Q: What is the target?

A: It is KdsC from Planctomycetota, a 3-deoxy-D-manno-octulosonate 8-phosphate phosphatase, or possibly one domain of it.

Q: The starting binder is a 72-residue minibinder, and these are the sequences.

Target: MAQATLAELAARCSGIELLALDVDGVLTDGVIELDDDGVESKHFHVRDGLGLALWHRAGKRSAILSGRAAEVVRRRAEELKIGHVAQGLADKGEAFRAMLGELGLDARQVCYVGDDLIDLPVLRAAGLAACPADAVAEVRQSAQVITEAPGGRGAVREVVETILRAQGLWHNLCEPFRVPAM

Starting binder: MSEELKKIIEAYEEKGDFEKAEILKKAEERSGFFKLSDFTKEELEILDEYAKENGVNALELALAIIREFQKR

Predicted starting complex, target first:
Amino acid sequence: MAQATLAELAARCSGIELLALDVDGVLTDGVIELDDDGVESKHFHVRDGLGLALWHRAGKRSAILSGRAAEVVRRRAEELKIGHVAQGLADKGEAFRAMLGELGLDARQVCYVGDDLIDLPVLRAAGLAACPADAVAEVRQSAQVITEAPGGRGAVREVVETILRAQGLWHNLCEPFRVPAM
Amino acid sequence: MSEELKKIIEAYEEKGDFEKAEILKKAEERSGFFKLSDFTKEELEILDEYAKENGVNALELALAIIREFQKR
Repeated sequence: MAQATLAELAARCSGIELLALDVDGVLTDGVIELDDDGVESKHFHVRDGLGLALWHRAGKRSAILSGRAAEVVRRRAEELKIGHVAQGLADKGEAFRAMLGELGLDARQVCYVGDDLIDLPVLRAAGLAACPADAVAEVRQSAQVITEAPGGRGAVREVVETILRAQGLWHNLCEPFRVPAM
Repeated sequence: MSEELKKIIEAYEEKGDFEKAEILKKAEERSGFFKLSDFTKEELEILDEYAKENGVNALELALAIIREFQKR
């Protein structure tokens, strides 16, 4: 119901060069684990890890826009080589515009993956809006791409595959895995 | 050839919509369906219509056709 026409999707996917991500409910399932010492834990999925590696191998960039701030997010972003990380955000729309200015990108070149109401300003502005299966209704209604996977279960990997397949890049990026190099 | 595309062509022929069937037959004769923008606007409109009428996801249908052509 919220999906664009194929002609619109072809246009929106072809120009995407940056994948910008929410964390909680997108890279994770949205559960916040806090202990009595205030230590926060998050559960990331390994399939998103390879997905982002392939995204970067395609010459594309990635970003995080998070309302919460957590050290574990910084560590995961470093591990995955995510080049732009903004945490502790009250206004994701403002952060999105700042990111575009800093990176020299047009909003039409960005796919944003979000799951909740704080994400709506970015989802409305981005060239392609995507969300996990378990995103809130308002987000699902705003997205052109809704993954089958819920947040934290490979939803970001699914978005990467969708864009790279639409751009005709997926087959070649996967070639090393089908035919070992040595 | 794409089995997904052939199935769609046959569905339009069965309905008597030979114009749409012919448009898709010409698409099947092209090589190079390796990305979504390789479809013409008219082809995408027909795929959208088919997906809506048959309760399938239009994007996934188009990507399946692309995947079949990538096997060549």

Where do they meet?

A: The site joins two mostly helical stretches of the target, one around L6, A7, L9 and A10, the other running from T162 through R165, A166 and Q167 to H171. The binder faces it with helices 3 and 4 and the loop before helix 3. All structures and outcomes here are computed predictions, with no binding measurements behind them.

Q: The starting design is the current lead. What does the swap D48M, in binder helix 3, do?

A: The modelled interface deteriorates sharply. D48 rests against target T5 and L6 and hydrogen-bonds to the L6 backbone. Methionine still touches both but loses the bond, and binder L47 also loses contact with L6. Backbone NH groups at the start of a helix lack partners within it, so aspartate probably supplies an acceptor that methionine cannot match.

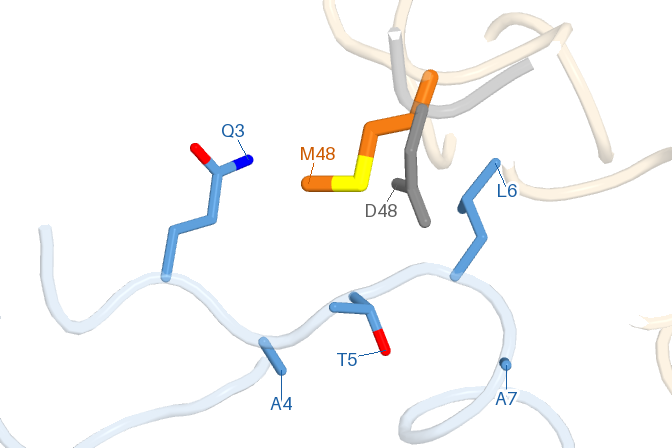
D48M near target T5, L6 and A7, with the old side chain in gray, the new one in orange and target residues in blue. In every panel, a dashed line is a polar contact in that particular model; only those that persist from model to model count as bonds in the text.

Q: How about A58F, in helix 4 of the binder?

A: It is predicted to be very harmful. A58 lies against target L6, whereas the phenylalanine variant cannot be placed reliably on the target. A likely reading is that the gap fits a methyl group but not a ring.

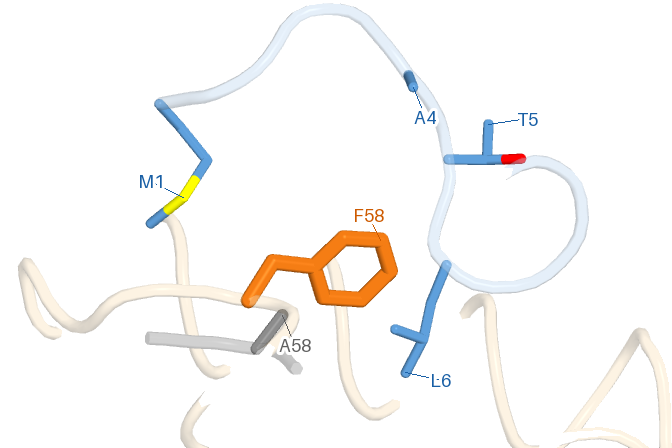
A58F with target A4, T5 and L6.

Q: What happens with K35E, in the binder's loop?

A: The predicted effect is strongly negative. K35 leans on target Q167. Glutamate instead touches R165, G168 and W170 and hydrogen-bonds to the backbone of W170 and H171, while binder F34 reaches H171. However, binder L36 loses its backbone bond to target A166, L63 loses contact with A166, and binder E60 ends up near the similarly negative target E148. The new contacts seem to come at the cost of a better arrangement.

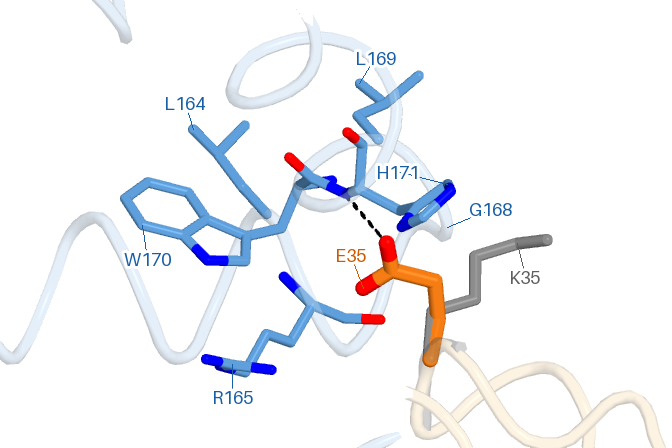
K35E with target R165, G168, W170 and H171, the old binder overlaid on the new pose.

Q: And K35V at the same position?

A: This swap is also predicted to be very harmful. In place of lysine's contact with target Q167, there is no dependable binding arrangement to inspect. Valine is short and branches next to the backbone, which may suit this loop poorly.

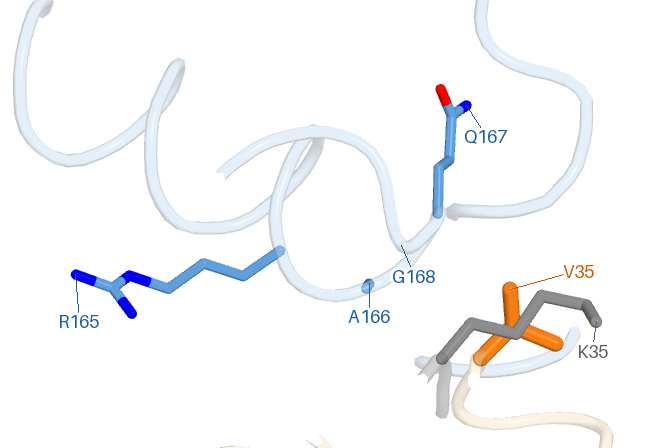
K35V with target R165, A166, Q167 and G168.

Q: What comes of L59E, in binder helix 4?

A: The modelled interface deteriorates badly. L59 nestles against target L6 and L9. Glutamate keeps L9 and hydrogen-bonds to T162, but gives up L6. Elsewhere, binder Q70 gains a bond to the backbone of target G168, and L63 loses A166. Putting a charge among leucines probably costs more than the new hydrogen bonds repay.

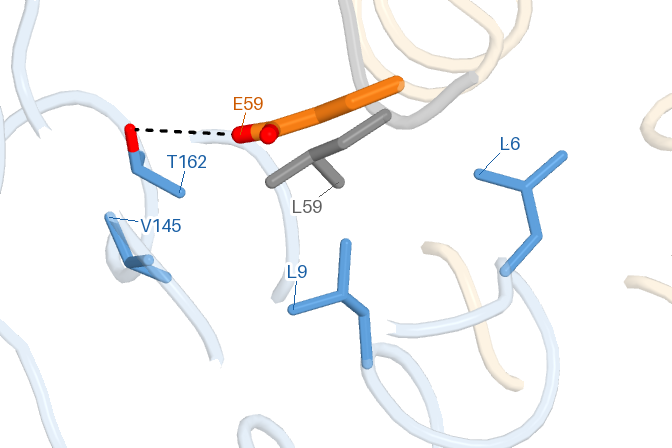
L59E with target L6, L9 and T162.

Q: How does L36Y, in the binder's loop, fare?

A: Its predicted effect is strongly negative. L36 spans both stretches of the site, touching target L9, A10 and A166, and its backbone hydrogen-bonds to that of A166. With tyrosine, the binder's placement becomes uncertain. The larger ring may not fit while the two backbones stay close enough to bond.

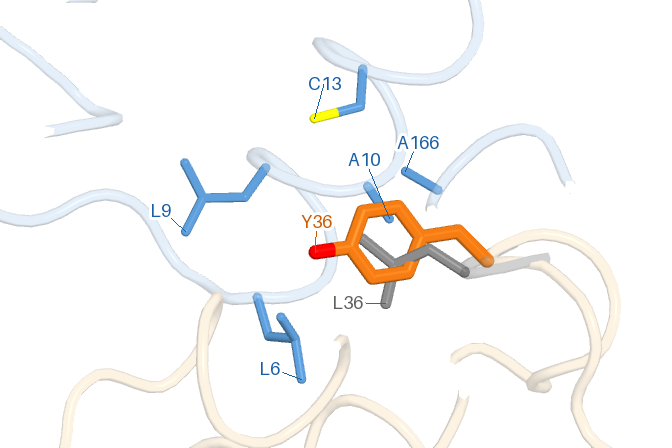
L36Y with target L9, A10 and A166.

Q: What about D48K in the binder?

A: It is predicted to be very harmful. The aspartate's bond to the target L6 backbone gives way to a complex too uncertain to interpret. Lysine's side chain donates hydrogen bonds rather than accepting them, so, like methionine, it is presumably a poor partner for that backbone.

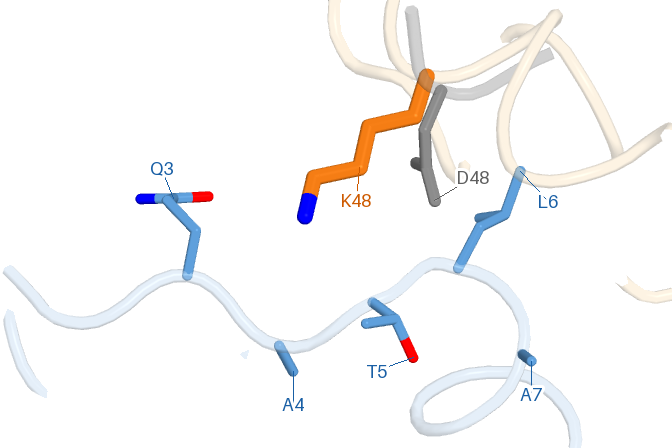
D48K with target T5, L6 and A7.

Q: What does F33L do, in the binder's loop?

A: The modelled interface improves, and this variant becomes the current lead. Neither phenylalanine nor leucine touches the target consistently here. Farther away, binder Q70 gains a hydrogen bond to the backbone of target G168, but that also appears with L59E, so it is no guarantee of improvement. Leucine may change how the loop settles, though the contacts do not establish the cause.

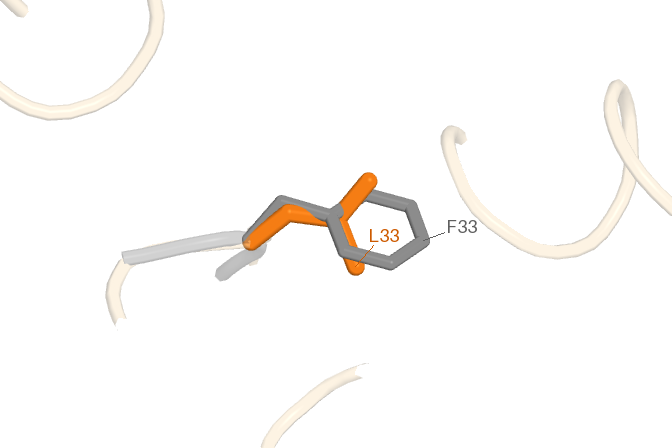
F33L, with no target residue close enough to be drawn.

Q: With F33L carried forward, how does A58I in the binder turn out?

A: The predicted effect is heavily negative. Alanine sits against target L6, but isoleucine leaves the binder without a credible position. Both replacements here are nonpolar and larger than alanine, which suggests that space is the limit.

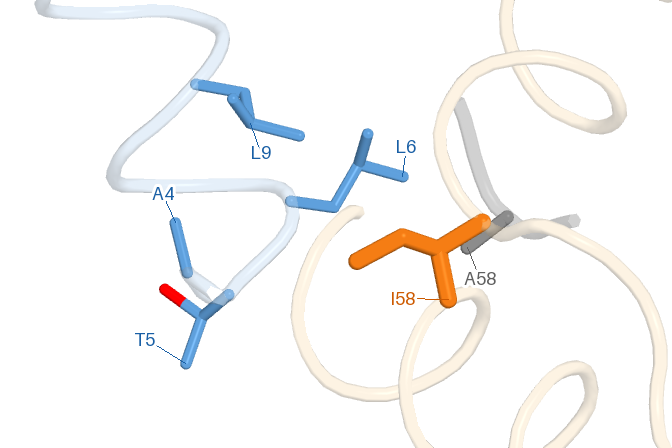
A58I with target T5, L6 and L9.

Q: And K35W, in the binder's loop?

A: The modelled interface deteriorates severely. Lysine lies along target Q167, while the tryptophan variant has no trustworthy fit. Acidic, small branched and large aromatic replacements all do poorly, so lysine's flexible length or its charge may matter, but these variants cannot separate the two.

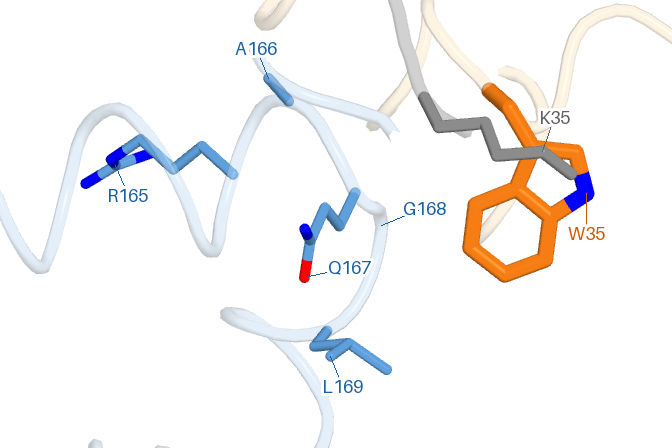
K35W with target A166, Q167 and G168.

Q: What is the result of L44W, in binder helix 3?

A: This swap is predicted to be very harmful. L44 covers target L6 and A7, and with tryptophan the prediction cannot settle on how the proteins meet. The broad, rigid ring is plausibly the wrong shape for that surface.

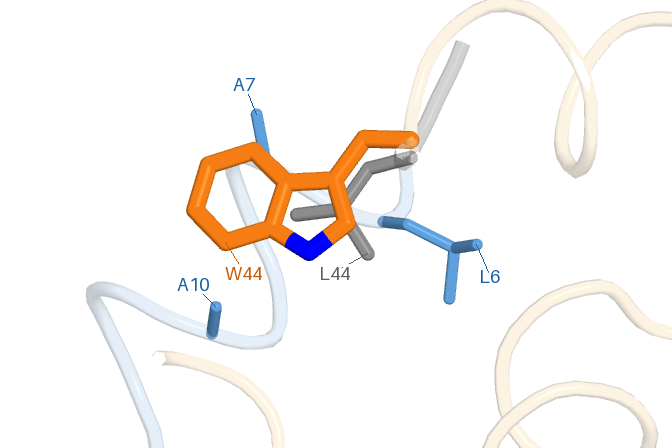
L44W with target L6, A7 and A10.

Q: How about tryptophan at binder position 48, D48W?

A: A strongly negative effect is predicted. Aspartate bonds to the target L6 backbone, whereas this variant yields no reliable complex. Tryptophan adds bulk and lacks a good acceptor, consistent with the reading of the other swaps here.

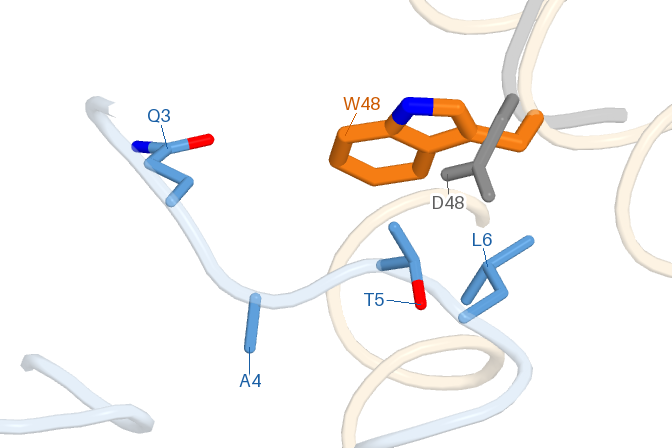
D48W with target A4, T5 and L6, the variant overlaid on the earlier design's pose.

Q: What does K35V do now that the binder carries F33L?

A: It is again predicted to be very harmful. Lysine touches target Q167, and valine once more leaves the binding arrangement unresolved. Changing nearby position 33 does not appear to make the loop more tolerant.

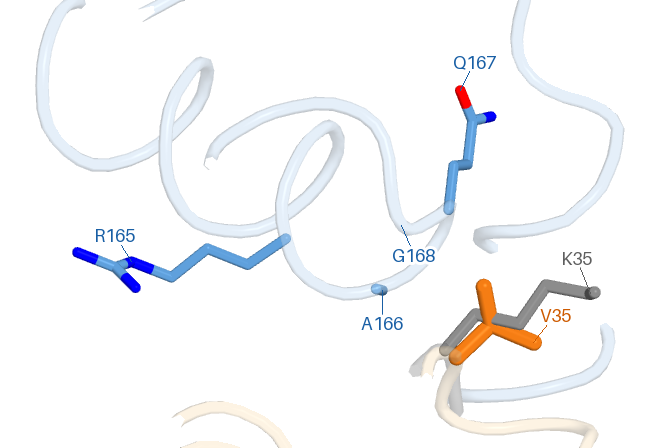
K35V with target R165, A166, Q167 and G168.

Q: What about L44I, in binder helix 3?

A: The modelled interface deteriorates sharply. Isoleucine touches target L6 and A7 just as leucine does, so the local contacts do not explain it. Elsewhere, binder Q70 loses its hydrogen bonds with target G168 and H171, and binder E60 comes near the negative charge of target E148. Moving the side chain's branch point may shift the whole binder. Together with L44W, this suggests that leucine's particular shape matters.

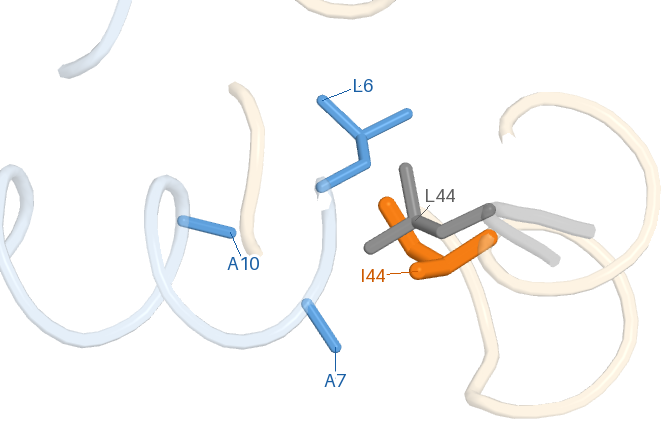
L44I with target L6, A7 and A10.

Q: And D48K on the binder carrying F33L?

A: The predicted effect is strongly negative here too. Without the aspartate that bonds to the target L6 backbone, the binder again has no dependable placement. The apparent need for an acceptor holds in both backgrounds.

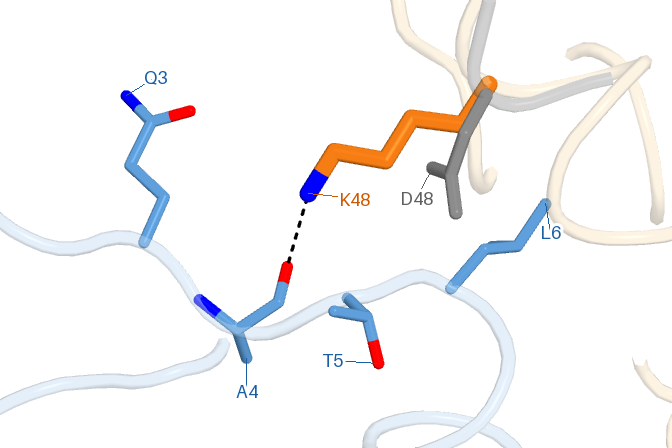
D48K with target A4, T5 and L6.

Q: What happens with R67E, in binder helix 4?

A: It is predicted to be helpful, and the variant becomes the current lead. R67 puts a positive charge beside target R165, which is also positive. Glutamate forms a salt bridge with R165 instead, and binder E60 gains one with the same arginine. Turning repulsion into attraction probably outweighs the loss of binder Q70's backbone hydrogen bond to target H171.

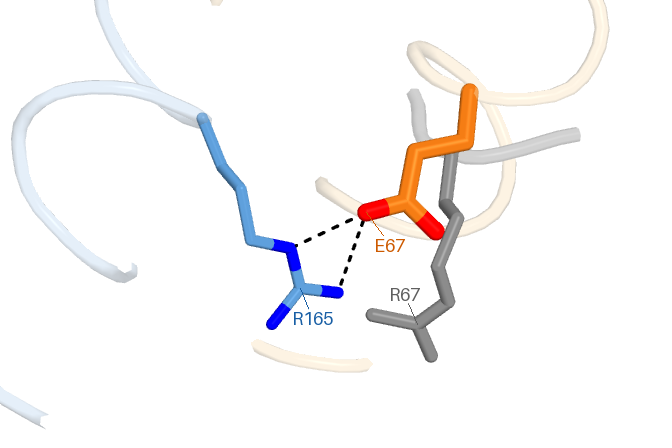
R67E with target R165.

Q: With F33L and R67E in place, what does L63M in binder helix 4 do?

A: The modelled interface deteriorates, though less than with the earlier harmful swaps. Both leucine and methionine lie against target R165 and A166, so the contacts offer no clear explanation. The more flexible methionine may fit less snugly. The current lead keeps L63.

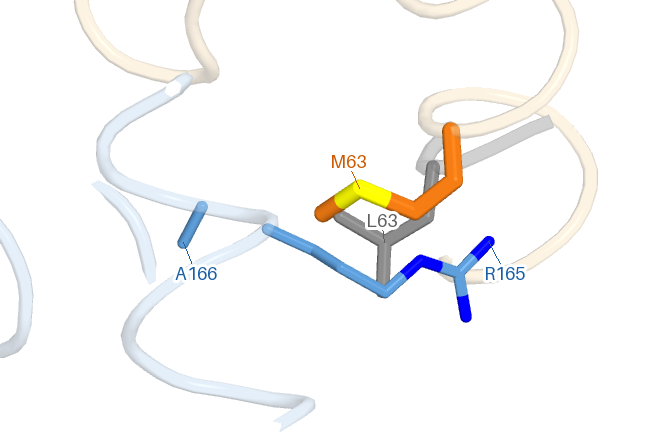
L63M with target R165 and A166.

Q: Which design is best overall?

A: The one carrying F33L and R67E. Its modelled interface is much improved over the start and is predicted with confidence, although real binding remains unknown.

Final binder: MSEELKKIIEAYEEKGDFEKAEILKKAEERSGLFKLSDFTKEELEILDEYAKENGVNALELALAIIEEFQKR

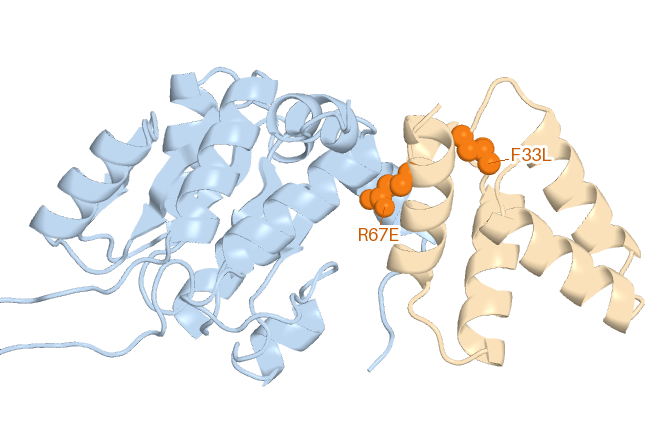
The whole final complex, with the target pale blue, the binder pale orange and the side chains that differ from the start shown as orange spheres.

Q: What does this target want from a binder?

A: The predictions favor a closely fitted nonpolar surface around target L6, formed by binder L44, L47, A58, L59 and A62. Within it, they favor a small residue at 58 and leucine at 44 and 59. Binder L36 links target L9 and A10 to A166, and L63 covers R165 and A166, with leucine preferred over the alternative tried at each.

Around that core, they favor aspartate at binder position 48 for the target L6 backbone, lysine at 35 beside target Q167, and negative charge facing target R165, supplied by E67 and E60. Binder Q70 adds a bond to the target G168 backbone, and leucine does better than phenylalanine at 33, apparently indirectly.

They disfavor large rings at binder positions 35, 36, 44, 48 and 58, an acid at 35 or 59, and a positive charge at 67. Even conservative swaps such as L44I and L63M are predicted to be harmful, so touching the same target residues does not ensure an equally good fit.